# Antibody Fv variants against nucleoid-associated protein NGK_1136

The target is NGK_1136 from Neisseria gonorrhoeae (residues unprefixed): MFGKAGLGGLMKQAQQMQENMKKAQAKLAETEIEGEAGNGLVKITMTCAHEVRKIDISPDLIQEAADDKEMLEDLILAALKSARGKAEETANKTMGAFTQDLPPGVGDFFR

The starting Fv (heavy chain H:, light chain L:, each numbered sequentially): VH: QITLKESGPTLVKPTQTLTLTCTFSGFKFTKPLSRVSWIRQPPGKALEWLALIDGNDNKYNNPSLKSRLTVTKDTSKNQVVLTMTNMDPVDTATYYCARLIFLNVFKYWGQGTLVTVSS VL: DIQMTQSPSSLSTSVGDRVTITCRASQGISNQLAWYQQKPGKAPKLLIYEADNLASGVASRFSGSGSGTDFTFTISSLQPEDVATYFCQQGYSNPLTFGQGTKLEIK

This is the structural model for those sequences.
Amino acid sequence: MFGKAGLGGLMKQAQQMQENMKKAQAKLAETEIEGEAGNGLVKITMTCAHEVRKIDISPDLIQEAADDKEMLEDLILAALKSARGKAEETANKTMGAFTQDLPPGVGDFFR
Amino acid sequence: QITLKESGPTLVKPTQTLTLTCTFSGFKFTKPLSRVSWIRQPPGKALEWLALIDGNDNKYNNPSLKSRLTVTKDTSKNQVVLTMTNMDPVDTATYYCARLIFLNVFKYWGQGTLVTVSS
Amino acid sequence: DIQMTQSPSSLSTSVGDRVTITCRASQGISNQLAWYQQKPGKAPKLLIYEADNLASGVASRFSGSGSGTDFTFTISSLQPEDVATYFCQQGYSNPLTFGQGTKLEIK
Repeated sequence: MFGKAGLGGLMKQAQQMQENMKKAQAKLAETEIEGEAGNGLVKITMTCAHEVRKIDISPDLIQEAADDKEMLEDLILAALKSARGKAEETANKTMGAFTQDLPPGVGDFFR
Repeated sequence: QITLKESGPTLVKPTQTLTLTCTFSGFKFTKPLSRVSWIRQPPGKALEWLALIDGNDNKYNNPSLKSRLTVTKDTSKNQVVLTMTNMDPVDTATYYCARLIFLNVFKYWGQGTLVTVSS
Repeated sequence: DIQMTQSPSSLSTSVGDRVTITCRASQGISNQLAWYQQKPGKAPKLLIYEADNLASGVASRFSGSGSGTDFTFTISSLQPEDVATYFCQQGYSNPLTFGQGTKLEIK
């Protein structure tokens, strides 16, 4: 027979892990990252829940856009792609840390 | 619409100086991000970057060609000029001018001009 | 100088196949890599910039990936009009340098 710490302890650890993951997800929604393109000619601030907060466009790029609108459009798309990738990377690293602290066997419960 | 076109001699003799002109339209060459470059391609070989000039008149030459290259611009004529001294048969290539749209990315190319160096 | 080494030097494959070309830089270049297509007698055409950004007007079957020293160019489904030579180019430092090219043919 397993002791009361066996099954009951695993249930409590699983509940605590689930609560911690919910808090981390809520914190990610307020965590900002910056994507960029063209060596910083366009910078975009985005949350890890993918809310765009700010767009910074270099004045030099604005001058060039008078002759080449397509260049500005391309860099905005590239900076958005960069921001989306960084947001996903940050979320994956944050959520991945929870599985590193799991006792043996508990990870299967969350899978 | 942004365009570039190379012009100049198609045949030069060894030791002569080559002068090529790039005539462009569709952009103003007075801004710091405006950059035009010369690139060459020997028949069947890789592209080789030669020189670059920006809208602030900063100039950069490929060090492998040392002082053989001079690049200048005339914004009133919408032109960039390449001068290359002491031509040799190994310099036989198609010469391109190209506009950079980012720090070092060539989006707009001229059609190229073949320059043959032979006696 | 930063040397750019492409592999393979030539490739022959069938319409609809996935094509992969690699480019290695002799030192780290961050994401400052571009891919170009060149058809005989024509100037190069920009396909990919900053390693993985598709240039405007370029077909979505073309893609790029990588950072640092190892970069990959992919055509997801080869079309007849894709017969060309493909070059990588580093924009990290002067002198700007190109790979030797990969000649792509349809068998």

The structures and binding effects described here may be plausible, but all are computed rather than measured.

## 1. What does H:L103T do?

The mutant scores slightly above the starting design and becomes the parent sequence. In CDR-H3, leucine rests against the target's N39, whereas the smaller threonine meets its loop neighbour G38. Elsewhere, H:L33 gains a backbone hydrogen bond to E64 and leaves L61, so the small benefit may not be local.

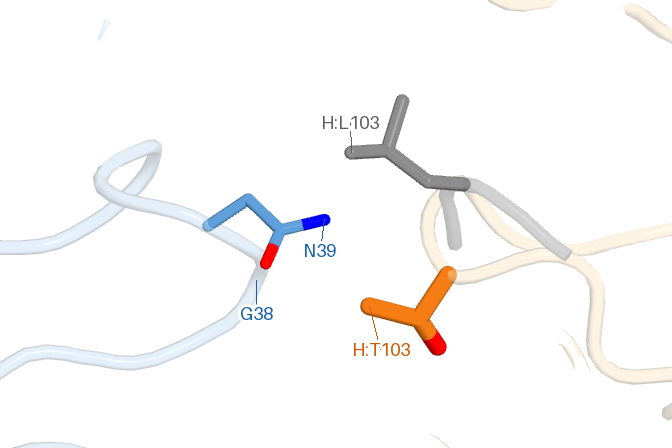
H:L103T, with the old side chain in gray, the new one in orange and target residues G38 and N39 in blue. Throughout, dashed lines are the polar contacts of just the one model drawn; the text follows the consensus of the predictions, so the two can differ.

## 2. How does H:K31H fare?

It is predicted to bind worse than the parent sequence and is dropped. This CDR-H1 lysine forms a salt bridge with D67 and a hydrogen bond to the Q63 backbone. Histidine gives up both and bonds to D60, while H:P32 and H:L33 lose contacts. A mostly neutral ring may fit this acidic patch less well and unsettle the loop.

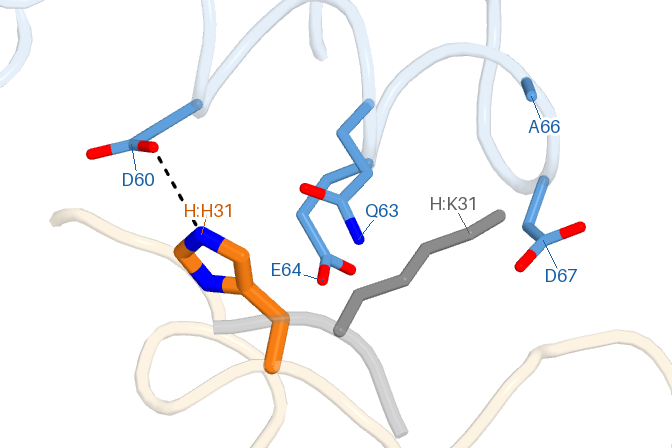
H:K31H beside target residues D60, Q63, E64 and D67.

## 3. What happens with H:G26H + H:K31W + L:N53W?

The combination is predicted to be very damaging, and the parent sequence stays. Beforehand, H:G26 and H:K31 in CDR-H1 graze and pair with D67, respectively, and L:N53 in CDR-L2 lies against A78. The mutant cannot be placed reliably on the target. Added bulk is a possible cause, but no single substitution can be blamed.

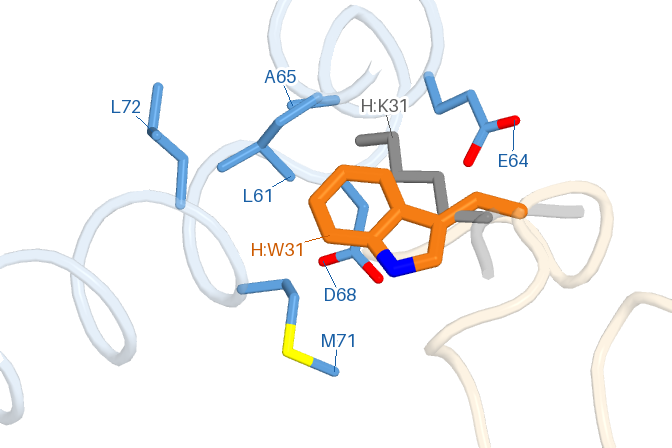
H:K31W, with the old binder laid onto the new pose, near target residues L61, E64, D68 and M71.

## 4. Where does H:K28S + H:F102G rank?

It scores slightly above the parent sequence, and both substitutions are carried forward. In CDR-H1, H:S28 keeps the backbone hydrogen bond to D67 and adds one through its hydroxyl. In CDR-H3, glycine only brushes M71 and L75, where phenylalanine packed. The extra bond or a freer loop may offset the lost packing, but the two effects cannot be separated.

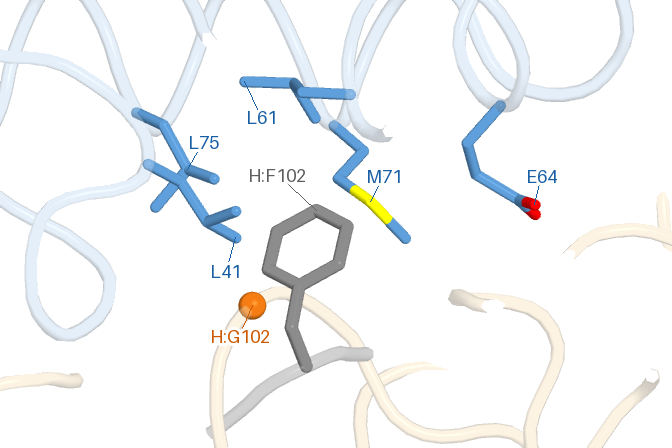
H:F102G with target residues L41, E64, M71 and L75.

## 5. What is the effect of H:K31Q?

This mutant probably scores below the parent sequence and is not kept. Glutamine exchanges the D67 salt bridge for hydrogen bonds to the backbones of Q63 and E64. Nearby, H:S34 loses its hydrogen bonds to E64, which may contribute to the apparent cost.

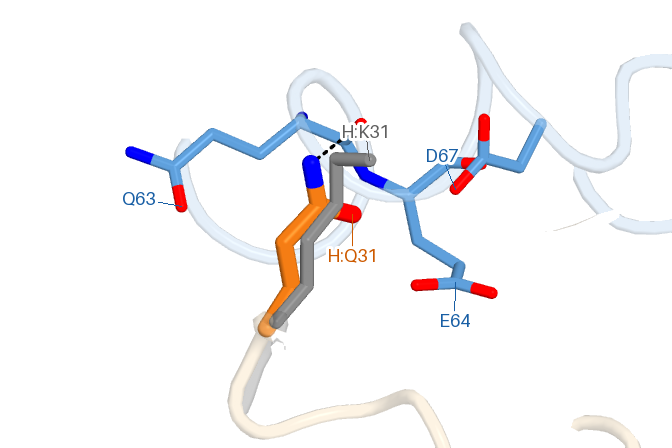
H:K31Q beside target residues Q63, E64 and D67.

## 6. How does H:K31N compare?

Asparagine is predicted to be tolerated, with no gain, so the parent sequence is unchanged. It also loses the D67 salt bridge, but forms hydrogen bonds with Q63, E64 and the D60 backbone. These may compensate, suggesting that a positive charge is not essential here.

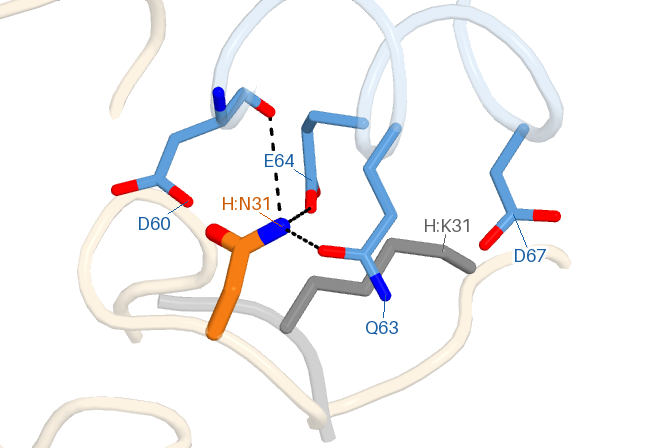
H:K31N among target residues D60, Q63, E64 and D67.

## 7. What comes of H:T103I + L:Q32Y + L:A55I?

The mutant scores about level with the parent sequence and is set aside. H:I103 replaces threonine's hydrogen bond to N39, present in the current parent sequence, with packing against G38 and N39. In CDR-L1, L:Y32 bonds to N39, which glutamine only grazed. In CDR-L2, L:I55 just reaches D74, where alanine had no stable contact. These exchanges may cancel out.

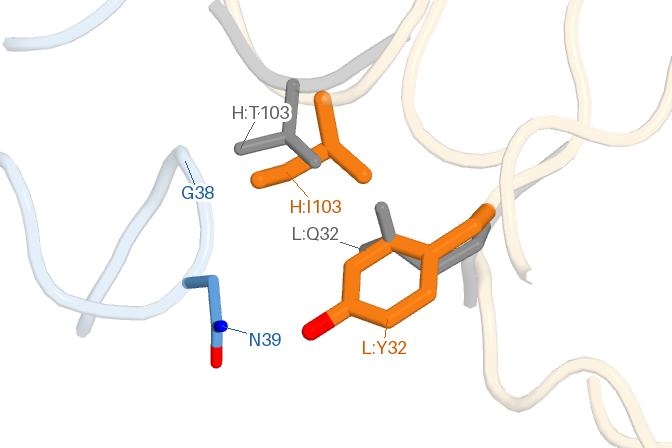
H:T103I + L:Q32Y at target residues G38 and N39.

## 8. What does H:I101T + H:T103I + L:Y49F do?

This set is predicted to bind better and becomes the parent sequence. In CDR-H3, H:T101 retains isoleucine's contact with M71, while H:I103 gives up the N39 hydrogen bond to lie against G38 and L75. Framework residue L:F49 loses tyrosine's bond to the D74 backbone but still covers D74 and A78.

Hydrophobic contact with L75 is a plausible benefit. However, H:T103I also appears in mutant 7 without a net gain, so the credit belongs to the set.

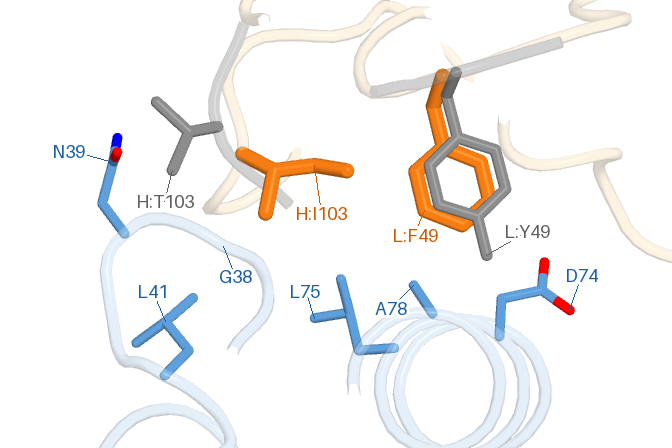
L:Y49F + H:T103I with target residues G38, N39, D74, L75 and A78.

## 9. How does L:Q32L fare?

The substitution is predicted to be harmless but brings no advantage, and it is not kept. Glutamine only skims N39, and leucine has no lasting target contact. This CDR-L1 position seems to contribute little.

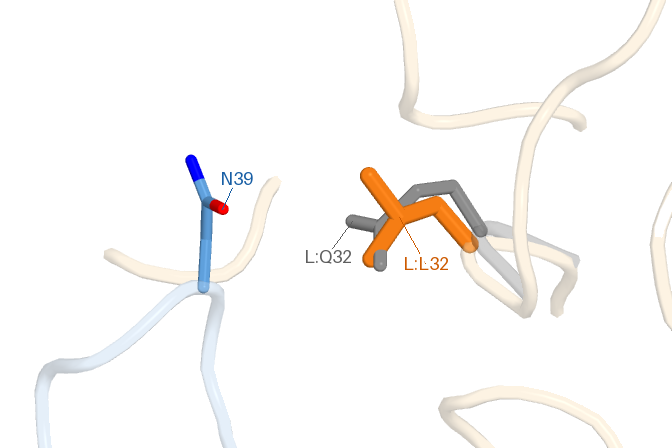
L:Q32L near target residue N39.

## 10. What is the effect of L:E50V?

It is predicted to be very harmful, so glutamate stays. L:E50 in CDR-L2 forms a hydrogen bond to the G38 backbone, which valine's nonpolar side chain cannot replace. In the other chain, H:K31 also loses its salt bridge and packing with D67. The G38 bond may therefore help position the whole Fv.

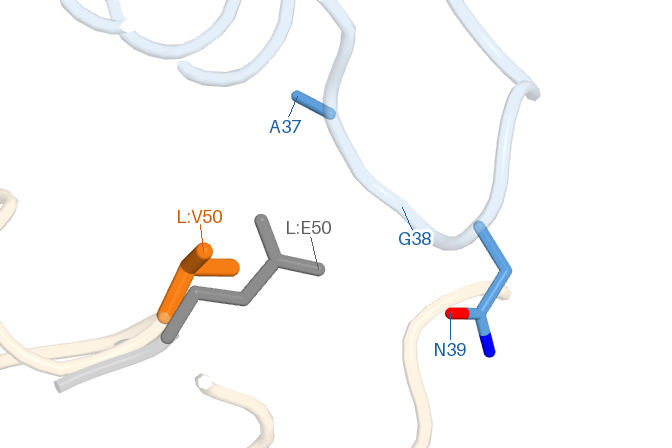
L:E50V beside target residues A37, G38 and N39.

## 11. Where does H:I103L + H:N104D + L:Q32N rank?

It scores below the parent sequence, which is retained. H:L103 keeps the L75 contact but shifts from G38 to M71. Neither asparagine nor aspartate at H:104 in CDR-H3 contacts the target consistently, and L:N32 grazes N39 as glutamine did. Leaving G38 or adding negative charge near an acidic target could matter, but the contacts do not settle the cause.

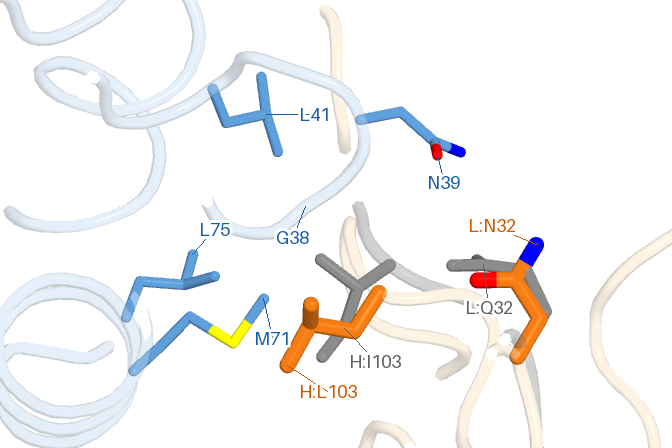
H:I103L + L:Q32N with target residues G38, N39, M71 and L75.

## 12. What happens with H:K31P + L:Q32L + L:A55V?

Together they are predicted to be tolerated, without displacing the parent sequence. Proline sits against Q63 and E64 and forfeits lysine's D67 salt bridge. L:L32 loses a faint N39 contact, and L:V55, like alanine, hardly reaches D74. H:R99 also loses its salt bridge to E64, so the contacts do not readily explain the even result.

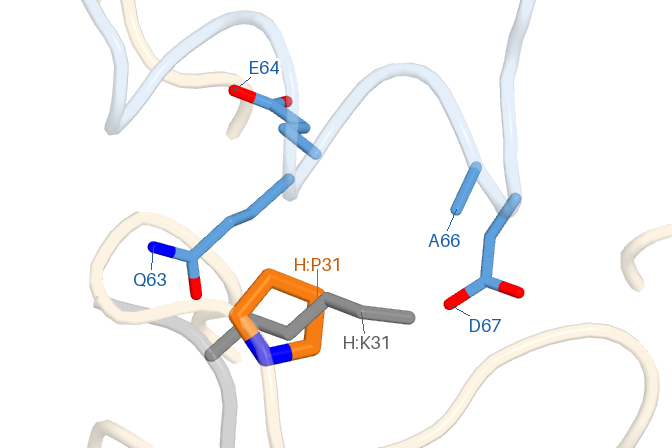
H:K31P beside target residues Q63, E64, A66 and D67.

## 13. How does H:T101D + L:F49Y + L:D52S compare?

The mutant is predicted to bind far worse and is dropped. H:D101 still touches M71 but brings a negative charge close to E64 and D68. In CDR-L2, L:S52 keeps the backbone hydrogen bond to K81 and loses the salt bridge. L:Y49 regains its bond to the D74 backbone but leaves A78. Charge repulsion is a likely contributor, though it is not tested alone.

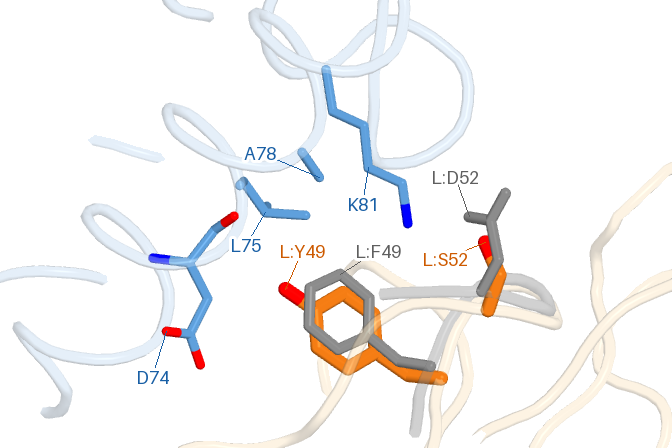
L:F49Y + L:D52S with target residues D74, L75, A78 and K81.

## 14. What comes of L:Q32N + L:D52S + L:A55I?

It scores about the same as the parent sequence, which stays. L:S52 replaces the K81 salt bridge with a side-chain hydrogen bond, while L:N32 and L:I55 remain marginal, near N39 and D74 respectively. Because serine is acceptable here, it is less likely to explain mutant 13 by itself.

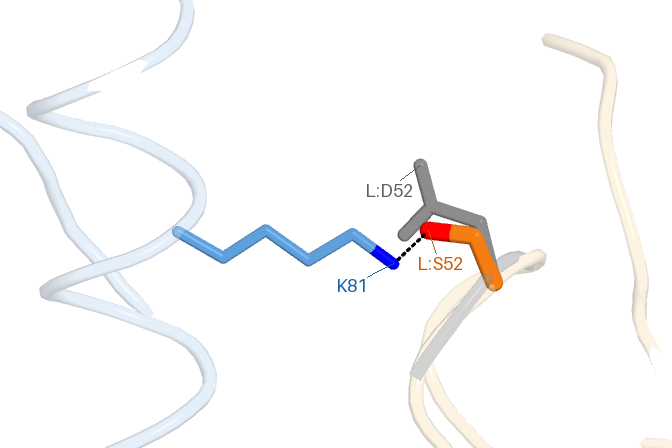
L:D52S beside target residue K81.

## 15. What does H:K31N + H:G102F + L:F49Y do?

The combination scores far below the parent sequence and is not adopted. H:N31 trades the D67 salt bridge for hydrogen bonds to Q63 and D67. Where glycine made only faint contacts, H:F102 presses against L41 and D60 and bonds to E64 through its backbone. L:Y49 bonds to the D74 backbone and moves from A78 toward M71 and L75.

Each residue is acceptable in an earlier background, and the new contacts do not explain the drop. Phenylalanine no longer occupies its original site on M71 and L75, so the Fv may sit differently.

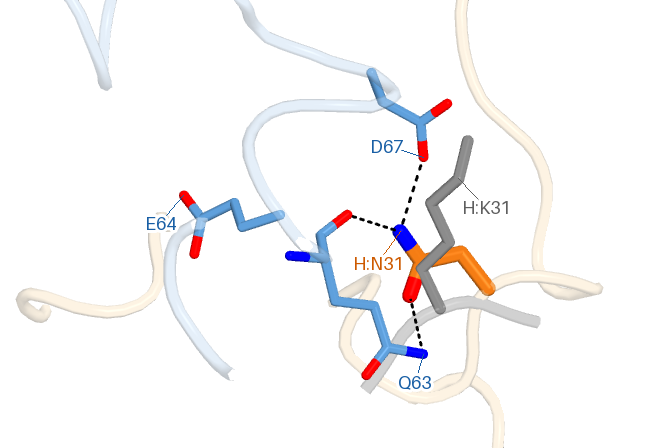
H:K31N, with the old binder laid onto the new pose, near target residues Q63, E64 and D67.

## The resulting design

Mutant 8 is the best overall: VH: QITLKESGPTLVKPTQTLTLTCTFSGFSFTKPLSRVSWIRQPPGKALEWLALIDGNDNKYNNPSLKSRLTVTKDTSKNQVVLTMTNMDPVDTATYYCARLTGINVFKYWGQGTLVTVSS VL: DIQMTQSPSSLSTSVGDRVTITCRASQGISNQLAWYQQKPGKAPKLLIFEADNLASGVASRFSGSGSGTDFTFTISSLQPEDVATYFCQQGYSNPLTFGQGTKLEIK

It differs from the start by H:K28S + H:I101T + H:F102G + H:L103I + L:Y49F and is predicted to bind far better, with moderate confidence in the modelled interface.

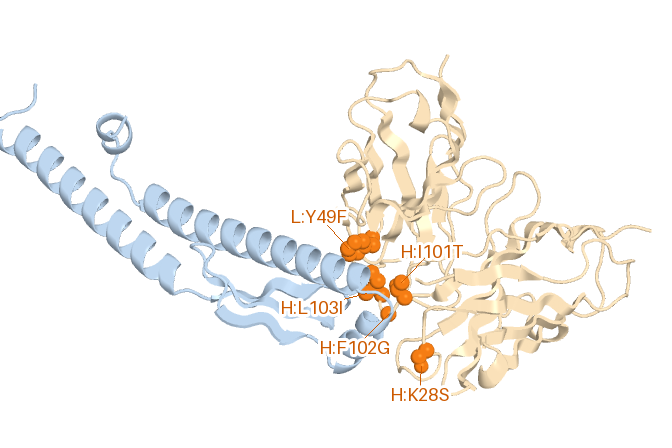
The final complex, with the target in pale blue, the binder in pale orange and side chains that differ from the start as orange spheres.

## What does this target want from a binder?

Along the target's acidic stretch, the predictions favor positive charges and hydrogen-bond donors. H:S28 and H:K31 meet D67, H:R99 meets E64, H:K107 pairs with D68 and E70, and H:Y108 bonds to D68, although the last three are never varied. Nothing tried at H:31 beats lysine, but asparagine and proline can match it in some backgrounds.

Around M71, L75 and A78, they favor uncharged packing from H:T101, H:I103 and L:F49 as a set, alongside glycine at H:102. The clearest single preference is to keep L:E50, with its bond to the G38 backbone. Aspartate or serine at L:52 can engage K81, while L:32 and L:55 accept several side chains.

The predictions argue against valine at L:50 and against histidine, and probably glutamine, at H:31. On the evidence of combinations only, they also discourage acidic residues at H:101 and H:104, several bulky rings introduced at once, and restoring H:F102 and L:Y49 together with H:N31.